# A nanobody against a DUF473 domain-containing protein

Our target is a DUF473 domain-containing protein from Methanosarcinaceae: MEYIALTGIADSVIEILKKHELRTLEIRNPQNFFGVLGLNAGDSVLLTSTSLQDLTDGTSGLIAKVIQKEISVHSFVSSNDLYIEERETLSARIQLECRHMARVRSVISNEIGKPVRVDARDISCYEAR

Our starting nanobody, numbered sequentially along the chain, is: DVQLVESGGGLVQAGGSLGLSCAASGTTYTDTTMGWYRQAPGKQREMVATSSSGGITNYADSAKGRFTISRDNAKNTVYLQMNSLKPEDTAVYYCNYKAEIDDDLSLWYWGQGTQVTVSS

The predicted pose of the binder on its target:
């Protein structure tokens, strides 16, 4: 099946999700941010601790269902003796529910500024609690 | 895993005061932000006040001057003192615990919510 992949997700976070708990992740990584923009509620997403650079066939990942997402733009003002500056920061909050594990068969696309897409085979989730 | 226990909600007259508390347990995270969000019927959940483990606080405009957030890091507990309450403050108040994992990722935990009702 084809999935959007979120890469470089800390192993500790993946282990928390495997306990079948609803968790909200706040994602600030630009490549993963574009991945979340391509997701809608009800979609499945692959999460892996493998970096985008190292992503290849045989990479294991967690399949989670997107329960909801929220895109945040935080504006704040900073100033000093010389000027006032407005800044925007972007983050994506995504609420995920663990479903099962998968193994990457191929990387479909990994272009900068676009979602990372993989073809993956679903594997047993009996050990992914 | 992180567990959040909220308390302090209830019914109060307009102009009155309430205190909320939220205790976090099952955590070893050190870079955290705790706070309160609220959701009124038919509205989106909104930030009310936050307090970081480093002592930085933030307030929504609607809370400034009326609400005070404080935090006891030793107890992993955050408190919200709400004064001069108005009917528009009526909402479910959710404790939030945000753990910074790395520069690119945070985990968010939510409490079950406590009802605050302000009658006119």
């Amino acid at each position: 099946m084809e999935y959007i992949a979120l890469t470089g997700i800390a192993d500790s976070v993946i282990e928390i999700l495997k306990k079948h708990e609803l968790r909200t992740l706040e994602i600030r990584n630009p490549q993963n941010f574009f991945g979340v923009l391509g997701l809608n509620a009800g979609d499945s997403v692959l999460l892996t601790s493998t970096s985008l650079q190292d992503l290849t066939d045989g990479t294991s990942g967690l399949i989670a269902k997107v329960i909801q997402k929220e895109i945040s733009v935080h504006s704040f003002v900073s100033s000093n003796d010389l000027y006032i500056e407005e800044r925007e920061t972007l983050s994506a909050r995504i609420q995920l529910e663990c479903r099962h594990m998968a193994r990457v068969r191929s990387v479909i696309s990994n272009e900068i500024g676009k979602p990372v897409r993989v073809d993956a085979r679903d594997i047993s989730c009996y050990e992914a609690r | 895993d992180v567990q959040l226990v909220e308390s302090g909600g209830g019914l109060v007259q307009a102009g009155g005061s309430l205190g909320l508390s939220c205790a976090a347990s099952g955590t070893t995270y050190t870079d955290t932000t705790m706070g309160w969000y609220r959701q009124a019927p038919g509205k989106q959940r909104e930030m009310v006040a936050t307090s970081s483990s480093g002592g930085i606080t933030n307030y929504a405009d609607s809370a400034k001057g009326r609400f005070t957030i404080s935090r006891d890091n030793a107890k992993n507990t955050v408190y919200l003192q709400m004064n001069s309450l108005k009917p528009e403050d009526t909402a479910v108040y959710y404790c939030n615990y945000k753990a910074e994992i790395d520069d690119d990722l945070s985990l968010w935990y939510w409490g079950q919510g406590t009802q605050v009702t302000v009658s006119s």

Every structure and every change in binding here is computed, not measured.

## The CDR3 loop

We begin with Asp102Ser, Asp103Leu and Asp104Asn in the binder's CDR3. All three aspartates hydrogen-bond through their backbones to target Arg28, and Asp104 also rests against target Asn29 and hydrogen-bonds to it.

The variant is predicted to bind more weakly than the start, which remains our baseline, the best design so far. The backbone bonds survive, but the Asn29 bond goes, and binder Leu105 and Leu107 leave target Val13. Removing negative charge beside an arginine may also cost something.

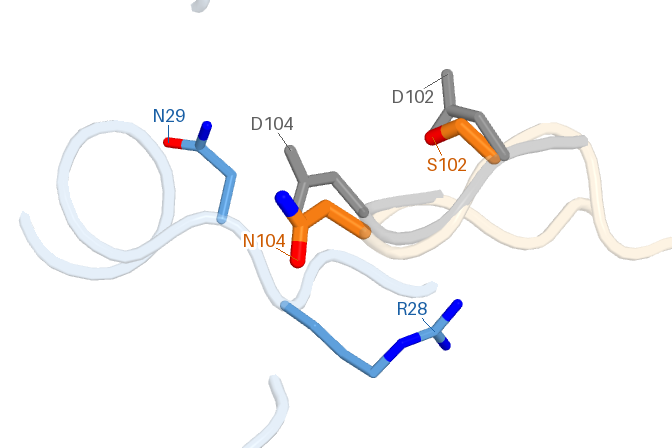
Asp104Asn and Asp102Ser beside target Arg28 and Asn29, with old side chains gray, new ones orange and target residues blue. Dashes in these pictures mark polar contacts in a single prediction; some don't hold up in repeat predictions, and the text doesn't count them.

Round two combines Ser53Asn, Lys98Arg and Ser106Ala. Ser53, in CDR2, has no lasting contact. Lys98 forms a salt bridge with target Glu26, while Ser106 pairs backbones with that glutamate and hydrogen-bonds to target Arg28.

This scores about level with the baseline, which stays. Arg98 gives up the bridge and sits near the like-charged target Arg28, and binder residues 102, 103 and 106 lose their bonds to that arginine. The contacts don't explain why this costs so little.

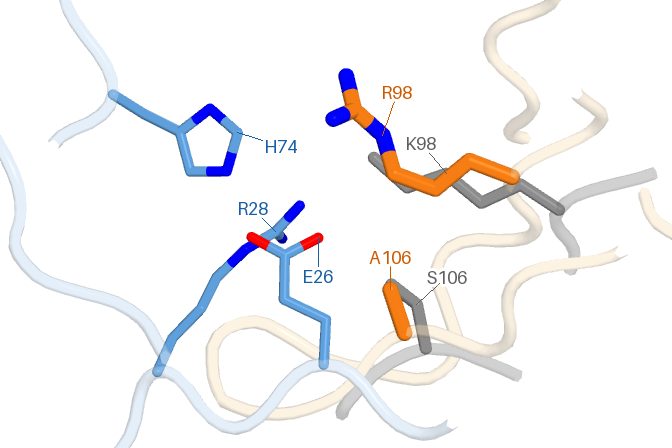
Ser106Ala and Lys98Arg with target Glu26, Arg28 and His74.

Next come Asp104Thr, Leu105Val and Leu107Ile. Asp104 bonds to target Arg28 and Asn29, and both leucines lie against target Val13 and Leu25.

The set is computed to be unfavorable. Thr104 lacks the Asn29 hydrogen bond, Val105 only grazes the surface, and Ile107 rests on target Ile16 instead. Side chains that branch close to the backbone may fit this nonpolar patch less well than leucine.

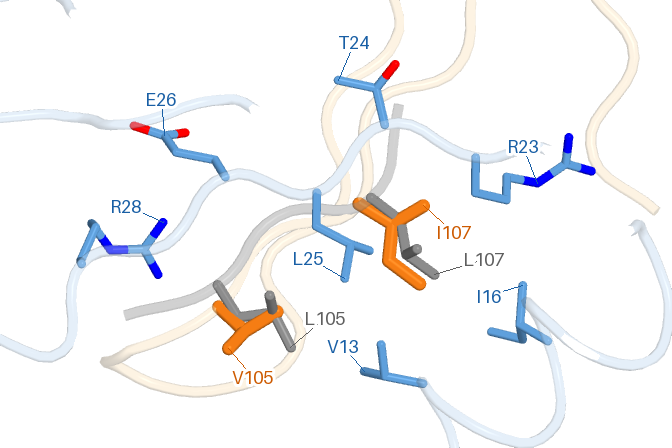
Leu105Val and Leu107Ile among target residues including Val13, Ile16 and Leu25.

Round four tries Asp103Leu with Ser106Asp. Both original residues hydrogen-bond to target Arg28, and Ser106 also pairs with the backbone of target Glu26.

The pair scores below the baseline. Asp106 gains a salt bridge to Arg28 but brings its negative charge close to Glu26. Meanwhile binder Glu100 loses its own bridge to Arg28, and Leu107 leaves target Val13. The new acid seems to trade one bridge for another while adding repulsion.

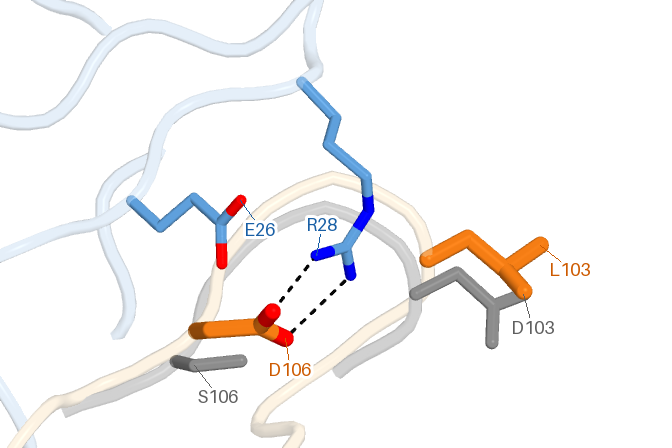
Ser106Asp and Asp103Leu near target Glu26 and Arg28.

## The flanks of CDR3 and their neighbors

Round five makes a single substitution, Trp108Leu. The tryptophan pairs backbones with target Thr24, lies across Thr24, Glu26 and Arg93, and hydrogen-bonds to Glu26.

This design is predicted to bind more tightly and becomes the baseline. Leucine keeps the backbone pairing and the same packing partners, without the Glu26 bond. So that bond appears dispensable, and a smaller aliphatic side chain may simply fit more comfortably.

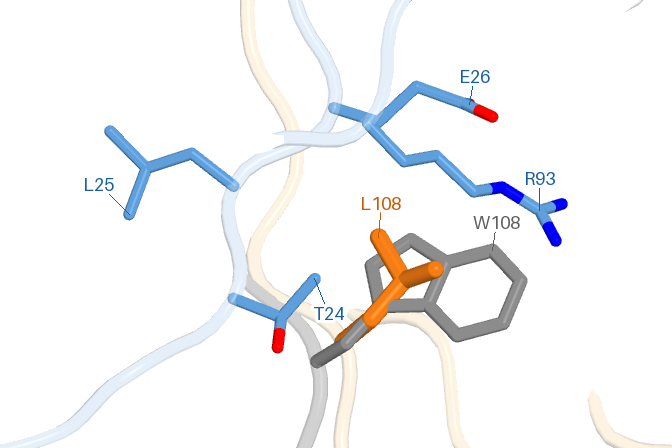
Trp108Leu against target Thr24, Leu25, Glu26 and Arg93.

Now consider Lys98Tyr with Ile101Asn. Lys98 bridges to target Glu26, though it sits near the positive Arg28, and Ile101 touches target Val13.

The result is far inferior by the score, and no reliable bound arrangement emerges. Putting a polar amide where isoleucine met valine could be responsible, as could the bulk of tyrosine. We can't separate them.

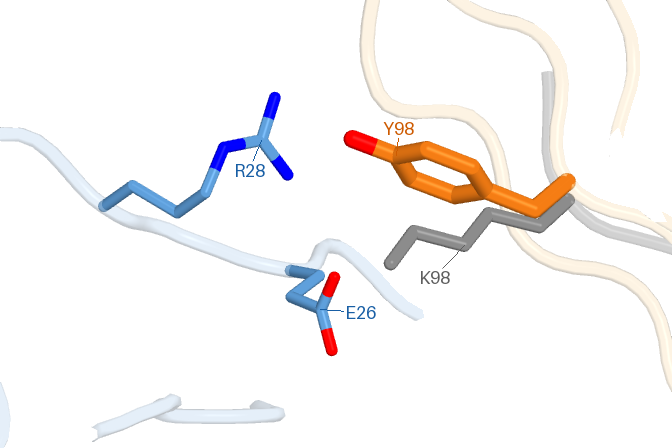
Lys98Tyr laid onto the earlier design's pose, with target Glu26 and Arg28.

Round seven brings Tyr29Asp, Asp102Ser and Tyr109Glu. Binder Tyr29, in CDR1, just brushes target Ile16. Asp102 bonds through its backbone to target Arg28, and Tyr109 leans on target Arg23.

Together they are expected to hurt. Glu109 does form a salt bridge with Arg23, and Ser102 keeps the backbone bond, but Asp29 has no stable contact and binder Asp104 loses its hydrogen bond to target Asn29. Perhaps a charge pair, competing with water, is a poor exchange for aromatic packing.

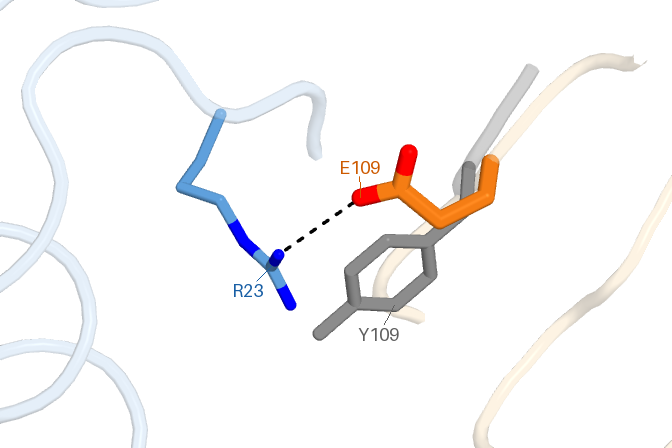
Tyr109Glu beside target Arg23.

In round eight we have Glu100Trp and Leu105Asn. Glu100 bridges to target Arg28, and Leu105 nestles against target Ile9, Val13 and Leu25.

This variant is predicted to bind far more weakly and cannot be placed on the target with confidence. A polar group in that hydrophobic cluster is a plausible cause, although the large tryptophan may contribute.

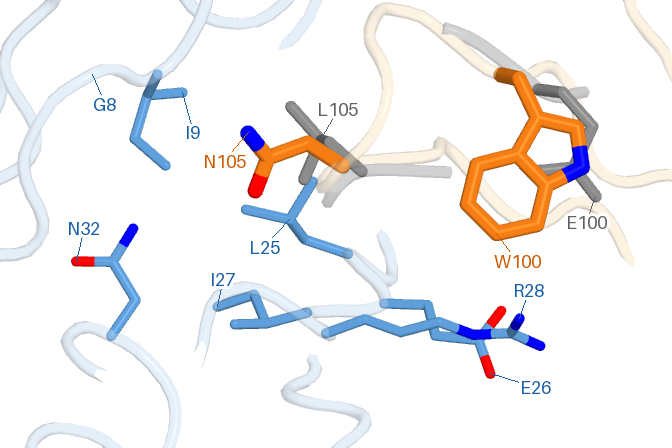
Leu105Asn and Glu100Trp with target residues including Ile9, Leu25 and Arg28.

Round nine pairs Ile101Asp with Ser106Tyr. Recall that Ile101 touches target Val13, while Ser106 bonds to target Glu26 and Arg28.

The combination is computed to be strongly unfavorable, again leaving no trustworthy pose. A charge would presumably sit badly against valine, and tyrosine might crowd the paired backbones. Our baseline still carries only Trp108Leu.

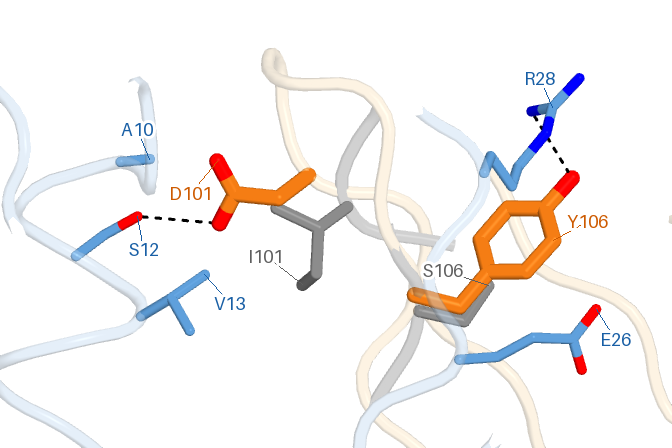
Ser106Tyr and Ile101Asp with target residues including Val13, Glu26 and Arg28.

## CDR1 and CDR2 alongside CDR3

Round ten changes each loop, with Asp31Asn, Gly54Tyr and Glu100Tyr. Asp31 in CDR1 and Gly54 in CDR2 make no persistent contact, and Glu100 has its bridge to target Arg28.

The design scores above the baseline, so all three substitutions carry forward. The pose shifts. Tyr54 lies against target Val77, Ser79 and Ile84, hydrogen-bonding to Ser79. Tyr100 meets target Arg28, Phe76 and Val77 and bonds to the Val77 backbone, while Asn31 only skims the surface. Binder Ile56 now touches target Val77 and Glu86, and binder Asn58 bonds to that glutamate. The broader interface probably explains the gain, though no single substitution can take the credit.

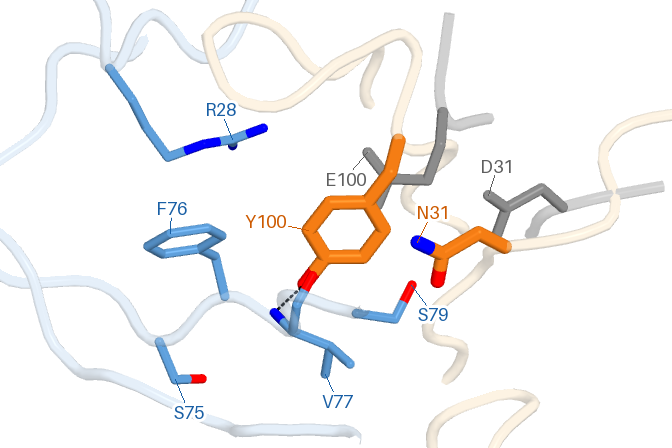
Glu100Tyr and Asp31Asn with target Arg28, Ser75, Phe76, Val77 and Ser79.

Round eleven tests Tyr54Ser, Tyr100Trp and Asp104Met. Both tyrosines cover the surface around target Val77, and Asp104 bonds to target Arg28 and Asn29.

By the score, this one is inferior. Ser54 loses touch with the target, Trp100 keeps only Arg28, and the contacts of binder Ile56 and Asn58 disappear. Met104 retains the backbone pairing but not the Asn29 hydrogen bond. The wider interface seems to depend on one or both tyrosines.

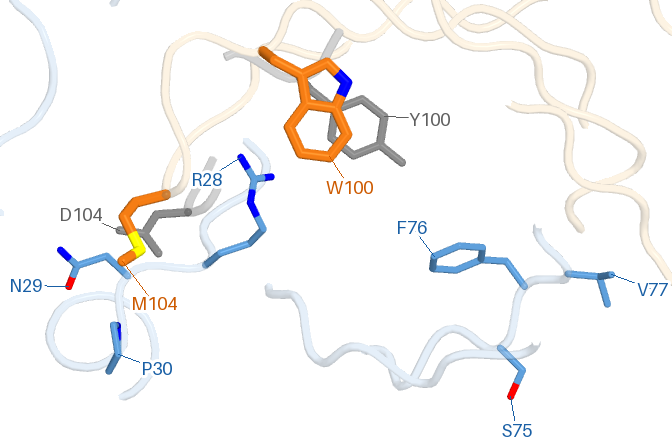
Asp104Met and Tyr100Trp with target residues including Arg28, Asn29, Phe76 and Val77.

Round twelve takes Lys98Ser and Leu108Ile. Lys98 now bridges to target Glu26 and bonds to the target's Ser75 backbone, but lies near its positive Arg93. Leu108 covers target Thr24, Glu26 and Arg93.

The pair is expected to help, and both join the baseline. Ser98 makes no regular contact, and Ile108 keeps leucine's partners. Binder Asn31 gains hydrogen bonds to target Val77 and Ser79, while Tyr100 exchanges its Val77 bond for packing against target Ser78. Relief of charge repulsion may let the loops settle, or isoleucine may fit better.

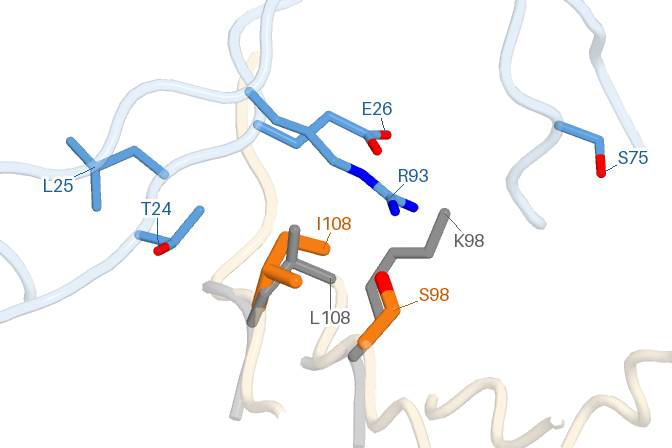
Leu108Ile and Lys98Ser with target residues including Thr24, Glu26, Ser75 and Arg93.

We turn to Tyr100Leu and Ile101Tyr. Tyr100 lies along target Phe76, Val77 and Ser78, and Ile101 still touches target Val13.

The variant scores far below the baseline, with no dependable pose to inspect. Leucine may cover the target strand poorly, or tyrosine may be too large for isoleucine's place.

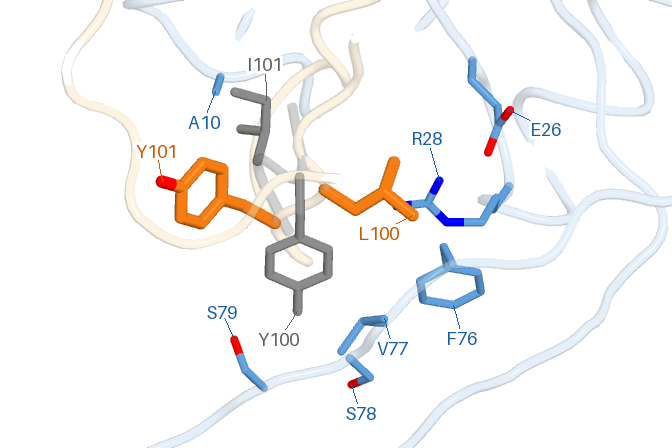
Tyr100Leu and Ile101Tyr laid onto the earlier design's pose, with target residues including Ala10, Phe76, Val77 and Ser78.

Round fourteen is Tyr54Arg alone. That ring rests on target Val77, Ser79 and Ile84.

With arginine, the nanobody is predicted to bind more weakly. Arg54 still reaches Val77 and Ile84 but not Ser79, and binder Asn31 loses its bond to that serine. This largely nonpolar spot appears to suit a flat ring better than a flexible, charged chain.

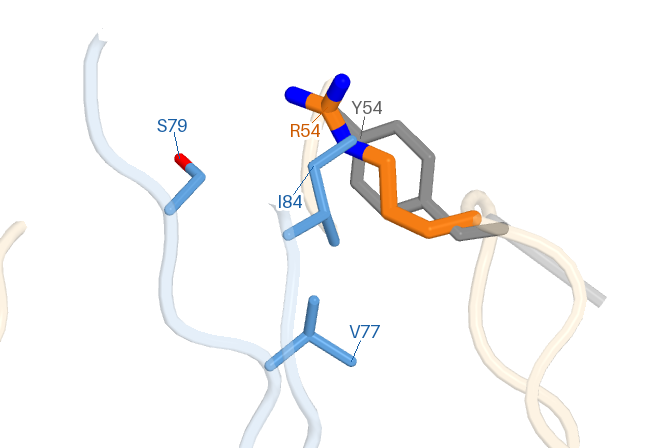
Tyr54Arg against target Val77, Ser79 and Ile84.

Round fifteen combines Asn31Glu and Tyr100Thr. Asn31 hydrogen-bonds to target Ser79 and the Val77 backbone, and Tyr100 covers target Phe76 through Ser78.

These are computed to be unfavorable. Glu31 touches Ser78 and bonds to Ser79, and Thr100 bonds to the Val77 backbone, but the ring's packing is gone. Binder Asp103 also loses a bond to target Ser78, and Asp104 its backbone pairing with target Asn29. The new polar contacts apparently don't repay those losses.

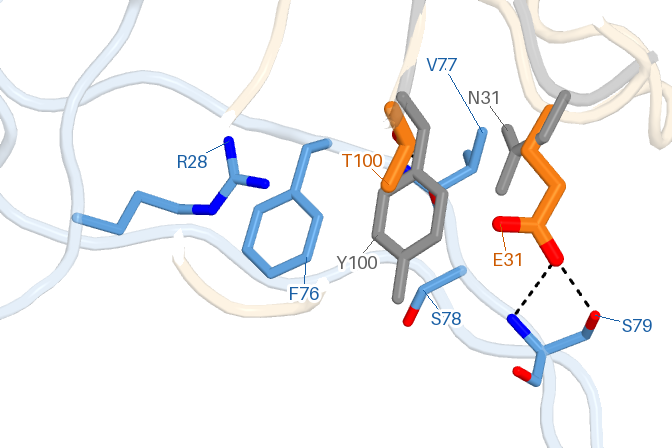
Tyr100Thr and Asn31Glu with target Arg28 and Phe76 through Ser79.

## The whole interface

The best design overall comes from round twelve. It carries Asp31Asn, Gly54Tyr, Lys98Ser, Glu100Tyr and Trp108Ile, has a confidently modelled interface, and is predicted to bind far more tightly than the start.

Its sequence is: DVQLVESGGGLVQAGGSLGLSCAASGTTYTNTTMGWYRQAPGKQREMVATSSSYGITNYADSAKGRFTISRDNAKNTVYLQMNSLKPEDTAVYYCNYSAYIDDDLSLIYWGQGTQVTVSS

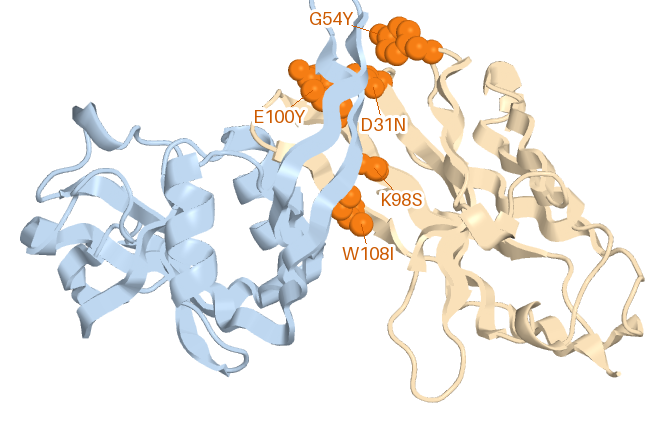
The whole final complex, target pale blue and binder pale orange, with side chains that differ from the start as orange spheres.

So what does this target want? The predictions favor a CDR3 whose backbone, at positions 104, 106 and 108, pairs with the target from Thr24 to Asn29. Along that stretch they favor aspartate at 104, a small uncharged residue at 106, and leucine or isoleucine over tryptophan at 108. They also favor keeping binder Ile101, Leu105 and Leu107 on the nonpolar patch around target Val13, the aspartates at 102 and 103 near target Arg28, and Tyr109 on target Arg23.

Around target Val77, the preferred design has tyrosines at 54 and 100, supported by binder Asn31, Ile56 and Asn58, with a small neutral residue at 98.

The predictions discourage polar or bulky replacements at 101, shorter or polar ones at 105, an acid at 106 beside target Glu26, and giving up tyrosine packing for a charge or a hydrogen bond. Only Trp108Leu and Tyr54Arg are tested alone, so the other preferences are inferences from combined substitutions and modelled contacts.